Mutating a minibinder against a Mesorhizobium secreted protein

The target is a secreted protein from Mesorhizobium.

Target sequence: MQRLQHIGRLSVAAILSLSAITTSTATAKPFTYVNARFGQSCTFPDEIFSDPLPEPENGDGQQWLSADGAELTCSGINNVDDETPRSFVDEEKTSTEAGYKVTYSKTGKNWAVLSGTRDGKIFYERRLFGKDGVIRTVFIEYPPSLKTKYDPLVGAIAKSLRGP

Starting binder: VIEINLSEFFFLSKWELRRFEKRLRRLLKKLEKAKGNPEEREKVLKEIEKFIRKWMKQREKEAKEEKKSQ

All structures here are computed, so every effect on binding is a prediction rather than a measurement.

1. What do W15Y and K54N do to the starting binder? Result: Predicted affinity is far lower. Originally, binder Trp15 rests against target Pro56, Asp60, Gly61, Gln63, Thr73 and Ser75, while Lys54 forms a salt bridge with target Asp82. The mutant cannot be placed reliably on the target, so its contacts offer no explanation.

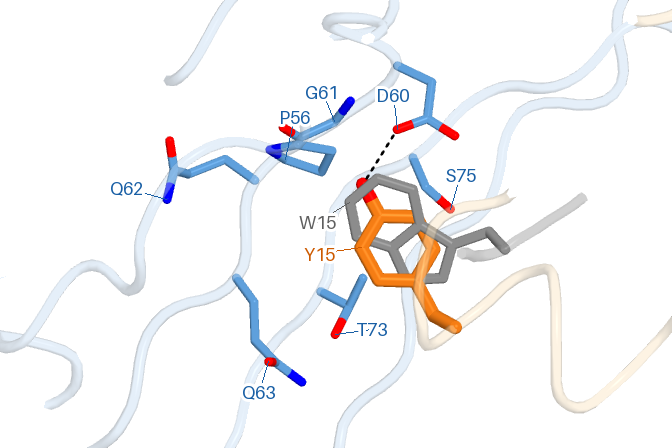
W15Y, with the old side chain gray, the new one orange, and target residues including Pro56, Asp60 and Gln63 blue. The close-ups each come from a single predicted structure, whose polar contacts are dashed; the discussion ignores those that don't recur across predictions.

2. How does the starting binder fare with F11K and K29N? Result: It ranks better, and this mutant becomes the running best. Binder position 11 keeps its backbone hydrogen bond to target Asn58, and position 29 still bonds to target Thr96. Binder Glu16 loses its hydrogen bonds to target Asn78, so the contacts do not account for the gain.

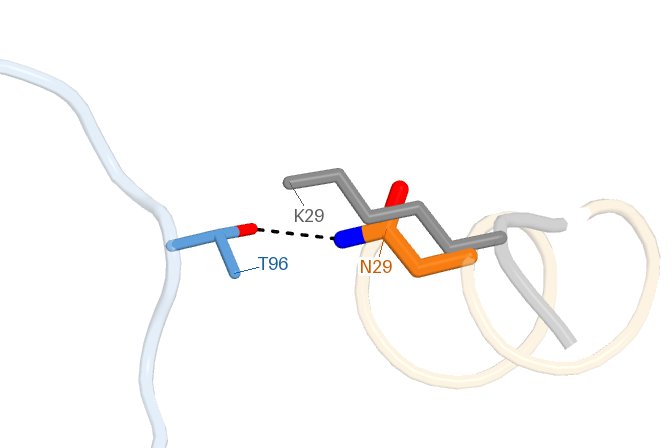
K29N beside target Thr96.

3. What happens when the running best takes K54H and Q58L? Result: Computed binding goes down. On the binder's third helix, His54 lacks lysine's salt bridge to target Asp82, and Leu58 keeps target Val80 but leaves Asn78. Losing a positive charge beside an acidic loop may contribute.

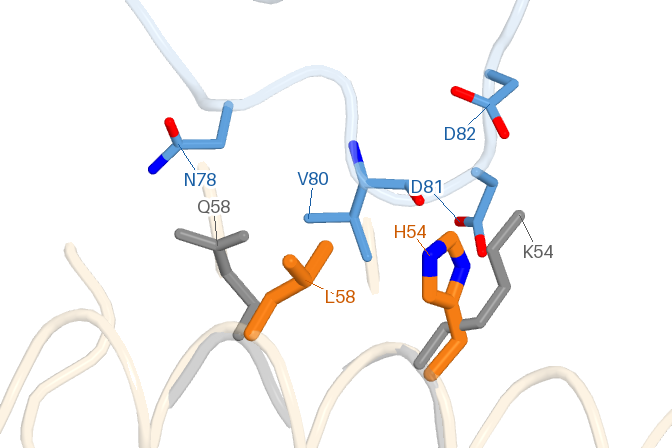
K54H and Q58L with target Asn78, Val80, Asp81 and Asp82.

4. How do E16Q and E62W affect the running best? Result: The mutant is a far poorer predicted binder. Gln16 replaces a like-charge encounter with target Asp60 by hydrogen bonds to it and Asn58. Trp62 lies against target Arg37 and Asn58, but gives up glutamate's salt bridge to Arg37 and hydrogen bond to Asn78. Those losses may outweigh the apparent relief at binder position 16.

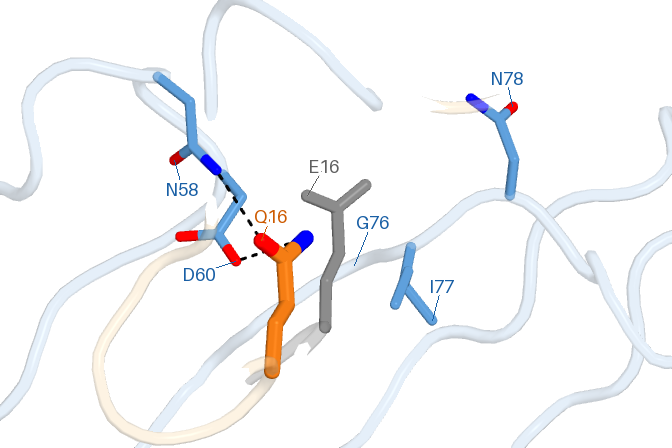
E16Q near target Asn58, Asp60, Ile77 and Asn78.

5. What follows from S13A and Q58N? Result: The pair underperforms the running best in silico. In the binder's loop, Ala13 touches target Pro56 but has no hydroxyl to bond with Asp60. Binder Asn58 gains a hydrogen bond to target Asn78, apparently too little to compensate.

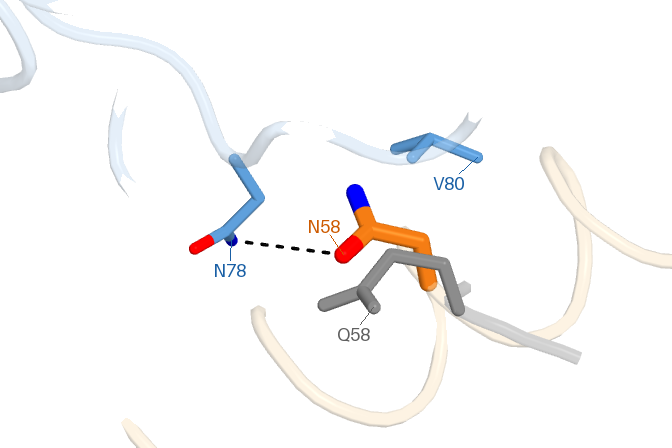
Q58N beside target Asn78 and Val80.

6. Where do S13P and R23I leave the design? Result: It ranks worse than the running best. Pro13 meets target Pro56 and Asn58 but drops the hydrogen bond to Asp60. On the binder's second helix, Ile23 still touches target Asp81, without arginine's salt bridges to Asp81 and Glu91. Nonpolar contact seems a poor substitute at one or both sites.

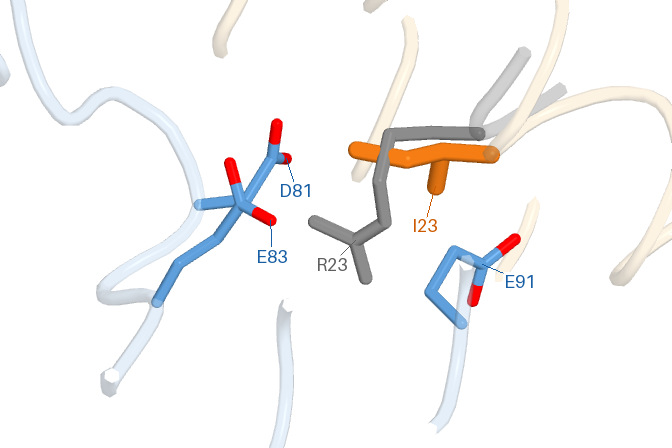
R23I with target Asp81, Glu83 and Glu91.

7. What is the effect of K11Q and N29Y? Result: Predicted affinity is about the same, and the running best stays. Gln11 only grazes target Asn58, and Tyr29 finds no lasting partner in place of target Thr96. The hydrogen bonds lost at these binder positions appear dispensable.

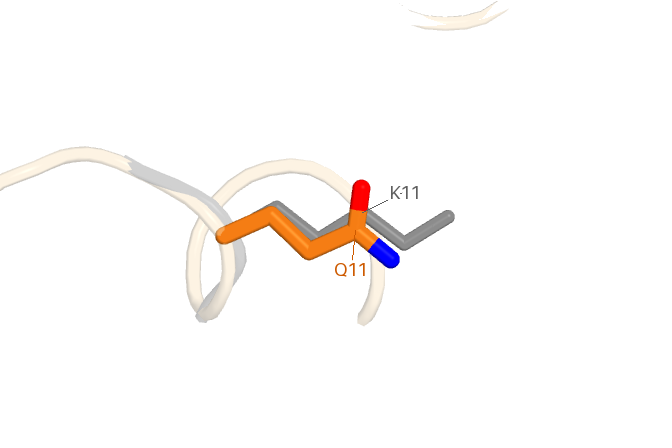
K11Q, with no target residue near enough to draw.

8. How does a mutant with E16R and R23N compare with the running best? Result: Computed binding goes down sharply. Arg16 forms a salt bridge with target Asp60 but also approaches the positive Arg37. Asn23 offers target Asp81 a hydrogen bond where arginine paired with both Asp81 and Glu91. New repulsion, lost attraction or both could be responsible.

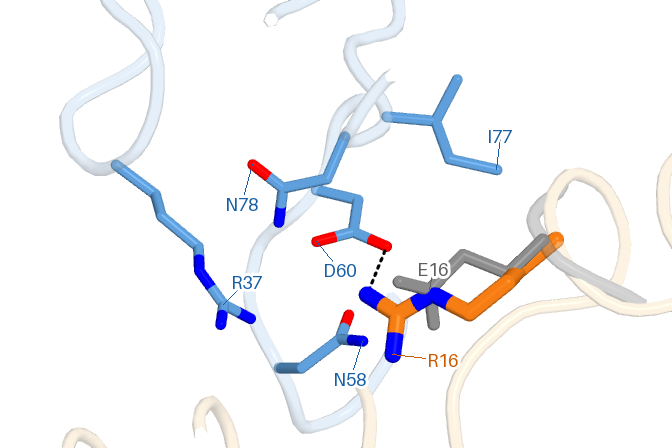
E16R among target Arg37, Asn58, Asp60, Ile77 and Asn78.

9. What comes of K14T and W15H, early in the binder's second helix? Result: The mutant ranks far worse than the running best. Thr14 loses the hydrogen bond to target Gln63. His15 leaves tryptophan's broad patch and meets target Glu125 and Phe139 instead. A small polar ring probably cannot cover the surface that the large indole does.

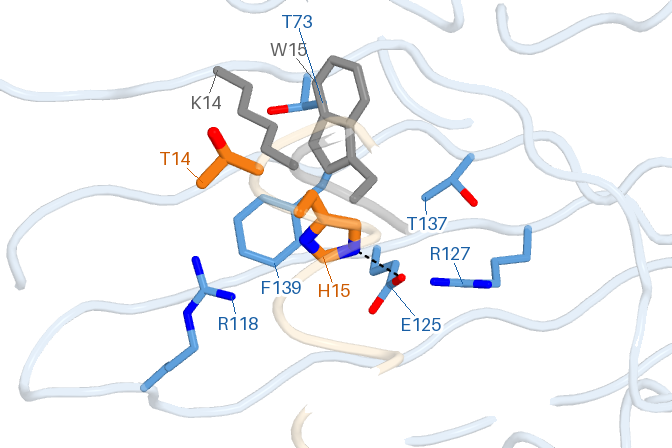
W15H and K14T, with the old binder laid onto the new pose, near target Thr73, Glu125 and Phe139.

10. How does the running best respond to S13Y and R19V? Result: Its predicted affinity is much lower. Tyr13 bonds to target Glu57 instead of Asp60. Val19, on the binder's second helix, retains target Ile77 but loses Phe88 and the salt bridges to Glu83, Glu91 and Glu92. Arginine likely suits this site because it combines a long nonpolar stem with a charged tip.

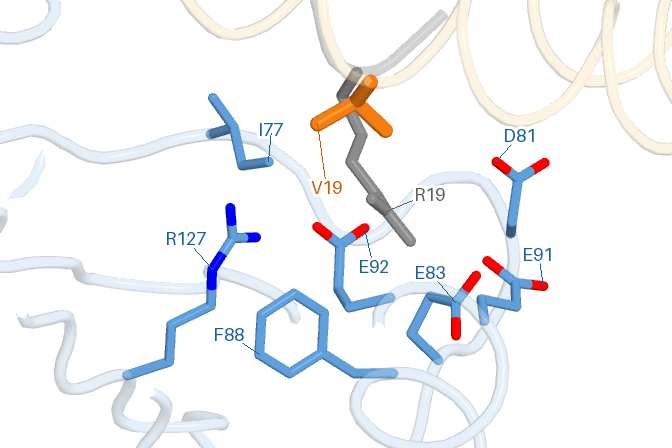
R19V with target Ile77, Glu83, Phe88, Glu91 and Glu92.

11. What do K11E and E16D change? Result: They make a far poorer predicted binder than the running best. Glu11 loses the backbone bond to target Asn58, while Asp16 stays near target Asp60 and Ile77. Binder Arg19 also loses target Phe88 and Glu91. Since mutant 7 sheds the same backbone bond harmlessly, this indirect disturbance may matter more.

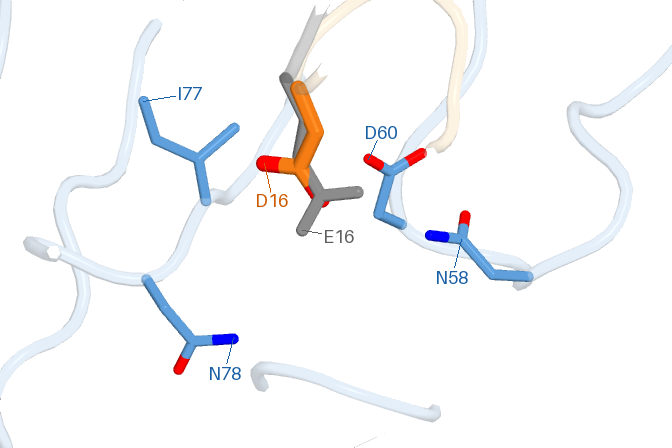
E16D beside target Asn58, Asp60, Ile77 and Asn78.

12. How do the hydrophobic mutations R19F and K54L fare? Result: They underperform the running best in silico by a wide margin. Phe19 touches target Ile77 and Glu83 but cannot form salt bridges. Leu54 only brushes target Val80 and Asp81, and the link to Asp82 is gone. This acidic surface seems to need charged partners.

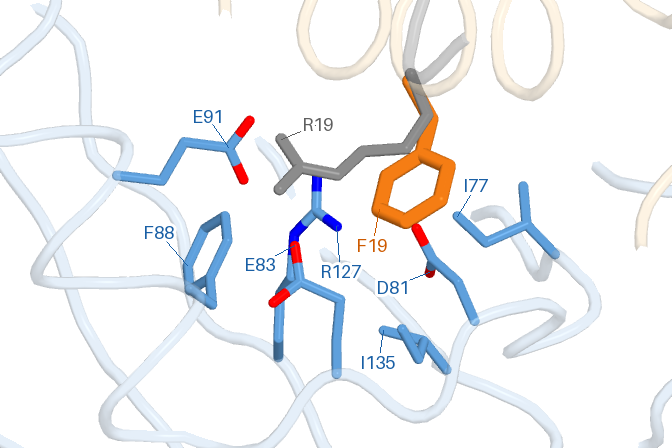
R19F among target Ile77, Glu83, Phe88 and Glu91.

13. What about the charge reversals K22D and K54E? Result: Predicted affinity is lower than for the running best. Binder Lys22 pairs with target Glu92 and Glu97, whereas Asp22 sets a negative charge beside Glu97. Binder Glu54 loses target Asp82. New links from binder Glu16 to target Asn78 and from binder Arg26 to target Glu92 may soften the cost.

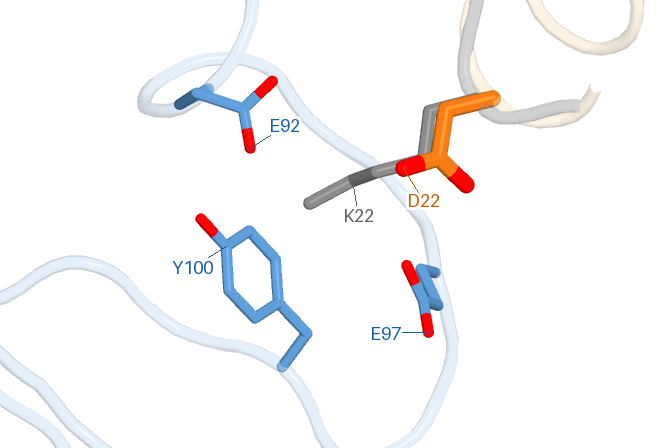
K22D with target Glu92, Glu97 and Tyr100.

14. Where does a mutant with R19I and R23H stand? Result: It ranks worse than the running best. Ile19 keeps only target Ile77, as valine did. His23 trades salt bridges for hydrogen bonds to target Asp81, Glu83 and Glu91, which perhaps partly satisfy the acids that both arginines leave behind.

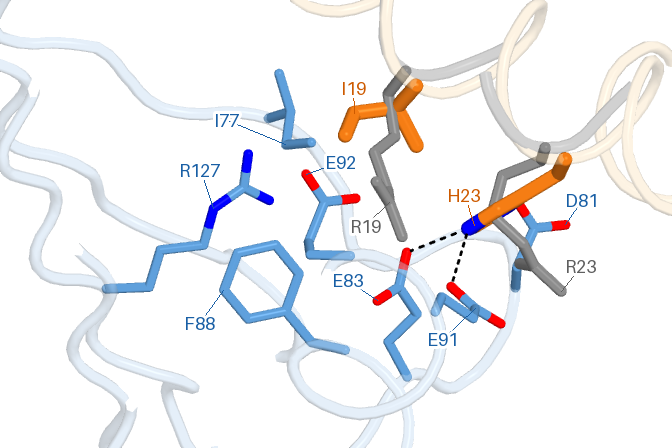
R23H and R19I near target Ile77, Asp81, Glu83 and Glu91.

15. What happens with K22I and R23E? Result: Computed binding goes far down from the running best. Both binder positions lose their salt bridges, the binder shifts on the target, and its Arg19 parts from target Ile77, Glu83 and Phe88. Making this helix face more negative plausibly unseats it from the acidic patch.

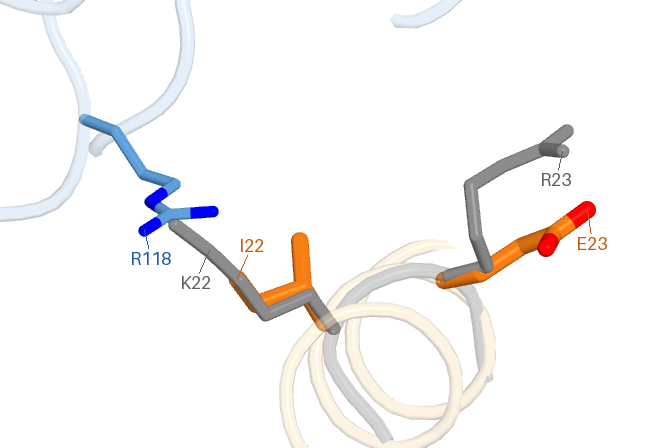
K22I and R23E, with the old binder laid onto the new pose and target Arg118 drawn.

16. What do R23K and F51H do together? Result: The mutant outperforms the running best in silico and takes its place. Lys23 stays against target Asp81, though without arginine's salt bridges. On the binder's third helix, His51 hydrogen-bonds to that aspartate, which phenylalanine merely touched, and binder Lys22 gains a bond to target Ser95. Adding polar partners while keeping the positive charge may help, but neither mutation is tested alone.

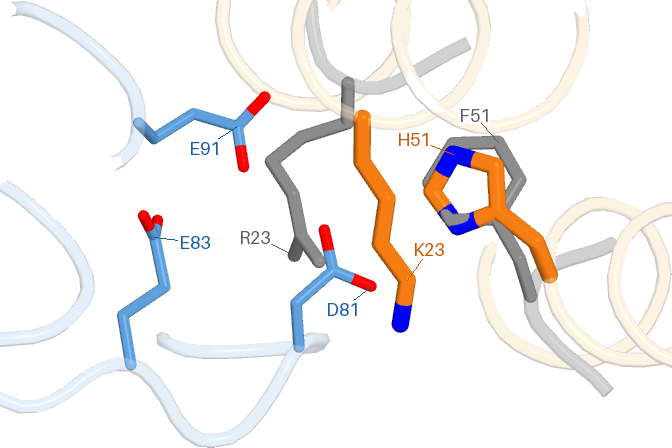
R23K and F51H with target Asp81, Glu83 and Glu91.

17. How does this running best take R18F and R19E? Result: It becomes a much poorer predicted binder. Phe18 loses the salt bridge to target Glu97. Glu19 pairs with target Arg127 but forfeits Glu83, Glu92 and Phe88. Serving the target's acids appears more valuable than easing repulsion from its arginines.

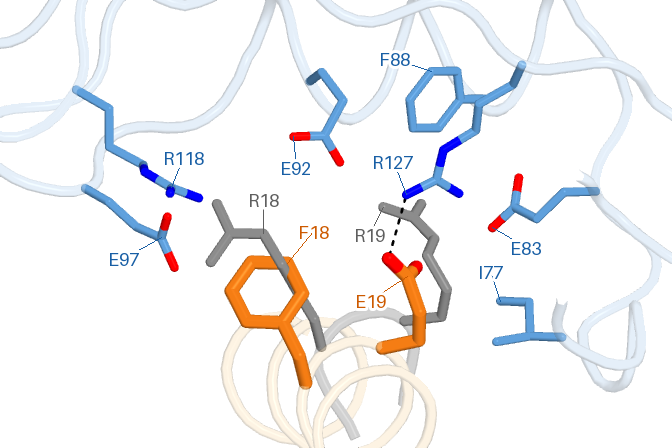
R19E and R18F among target Glu83, Glu92, Glu97, Arg118 and Arg127.

18. What is the outcome of K22H and E62R? Result: The pair ranks far worse than the running best. His22 bonds to target Glu97 and touches Tyr100 but lacks lysine's salt bridges. Arg62 faces target Arg37 with a like charge where glutamate attracted it. The binder also shifts, and either change in charge could contribute.

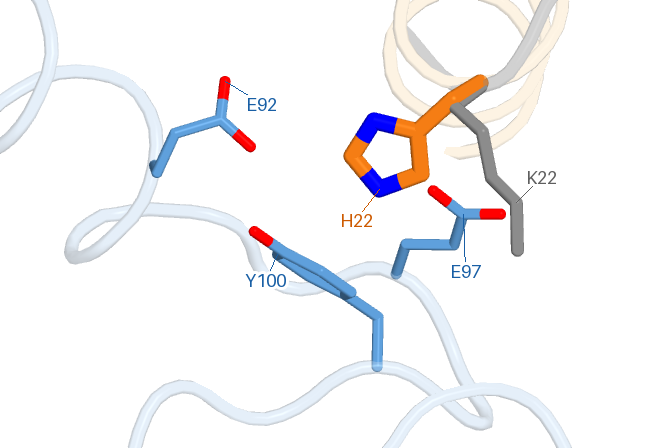
K22H, with the old binder laid onto the new pose, near target Glu92, Glu97 and Tyr100.

19. How do K14E and W15F compare with the running best? Result: Predicted affinity is lower. Phe15 preserves most of tryptophan's contacts but misses target Gln63, and Glu14 loses its hydrogen bond to the same residue. A looser hold on that strand is a plausible cause.

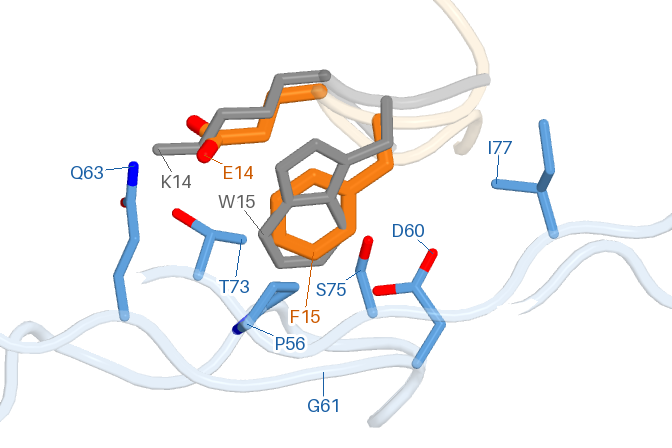
W15F and K14E with target Pro56, Asp60, Gln63, Thr73 and Ser75.

The best design overall is mutant 16, which carries F11K, R23K, K29N and F51H. It ranks far better than the starting binder, and its interface is predicted with confidence.

Final binder: VIEINLSEFFKLSKWELRRFEKKLRRLLNKLEKAKGNPEEREKVLKEIEKHIRKWMKQREKEAKEEKKSQ

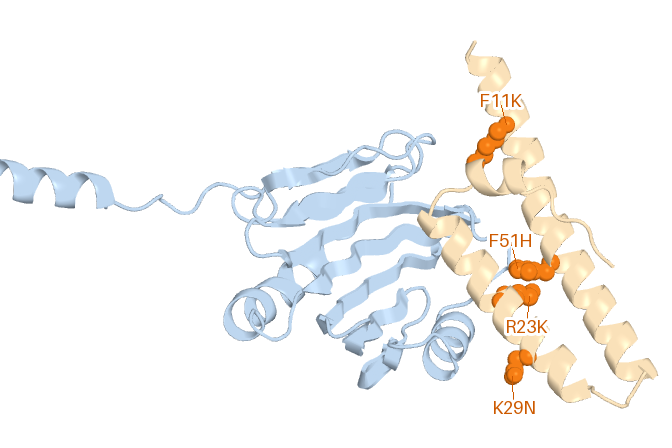
The whole final complex, with the target pale blue, the binder pale orange and side chains that differ from the start as orange spheres.

Because every mutant carries paired changes, preferences at single positions remain inferences. The predictions favor a large aromatic side chain at binder position 15, with tryptophan the best of those tried, spanning the target surface from Pro56 to Ser75. Beside it, binder Ser13 and Lys14 supply hydrogen bonds to target Asp60 and Gln63. Along the second helix, long positive side chains are favored: binder Arg18, Arg19, Lys22, Lys23 and Arg26 face target Asp81, Glu83, Glu91, Glu92 and Glu97, and Arg19 also lies against target Ile77 and Phe88.

On the third helix, the favored design gives target Asp81 hydrogen bonds from binder His51 and Trp55, and sets binder Gln58 against target Asn78 and Val80. It pairs binder Lys54 with target Asp82 and binder Glu62 with target Arg37. Binder positions 11 and 29 allow some variety. The predictions argue against shrinking the binder's Trp15, replacing its Ser13, Glu16 or Glu62, or removing the positive charge at its positions 19, 22, 23 and 54.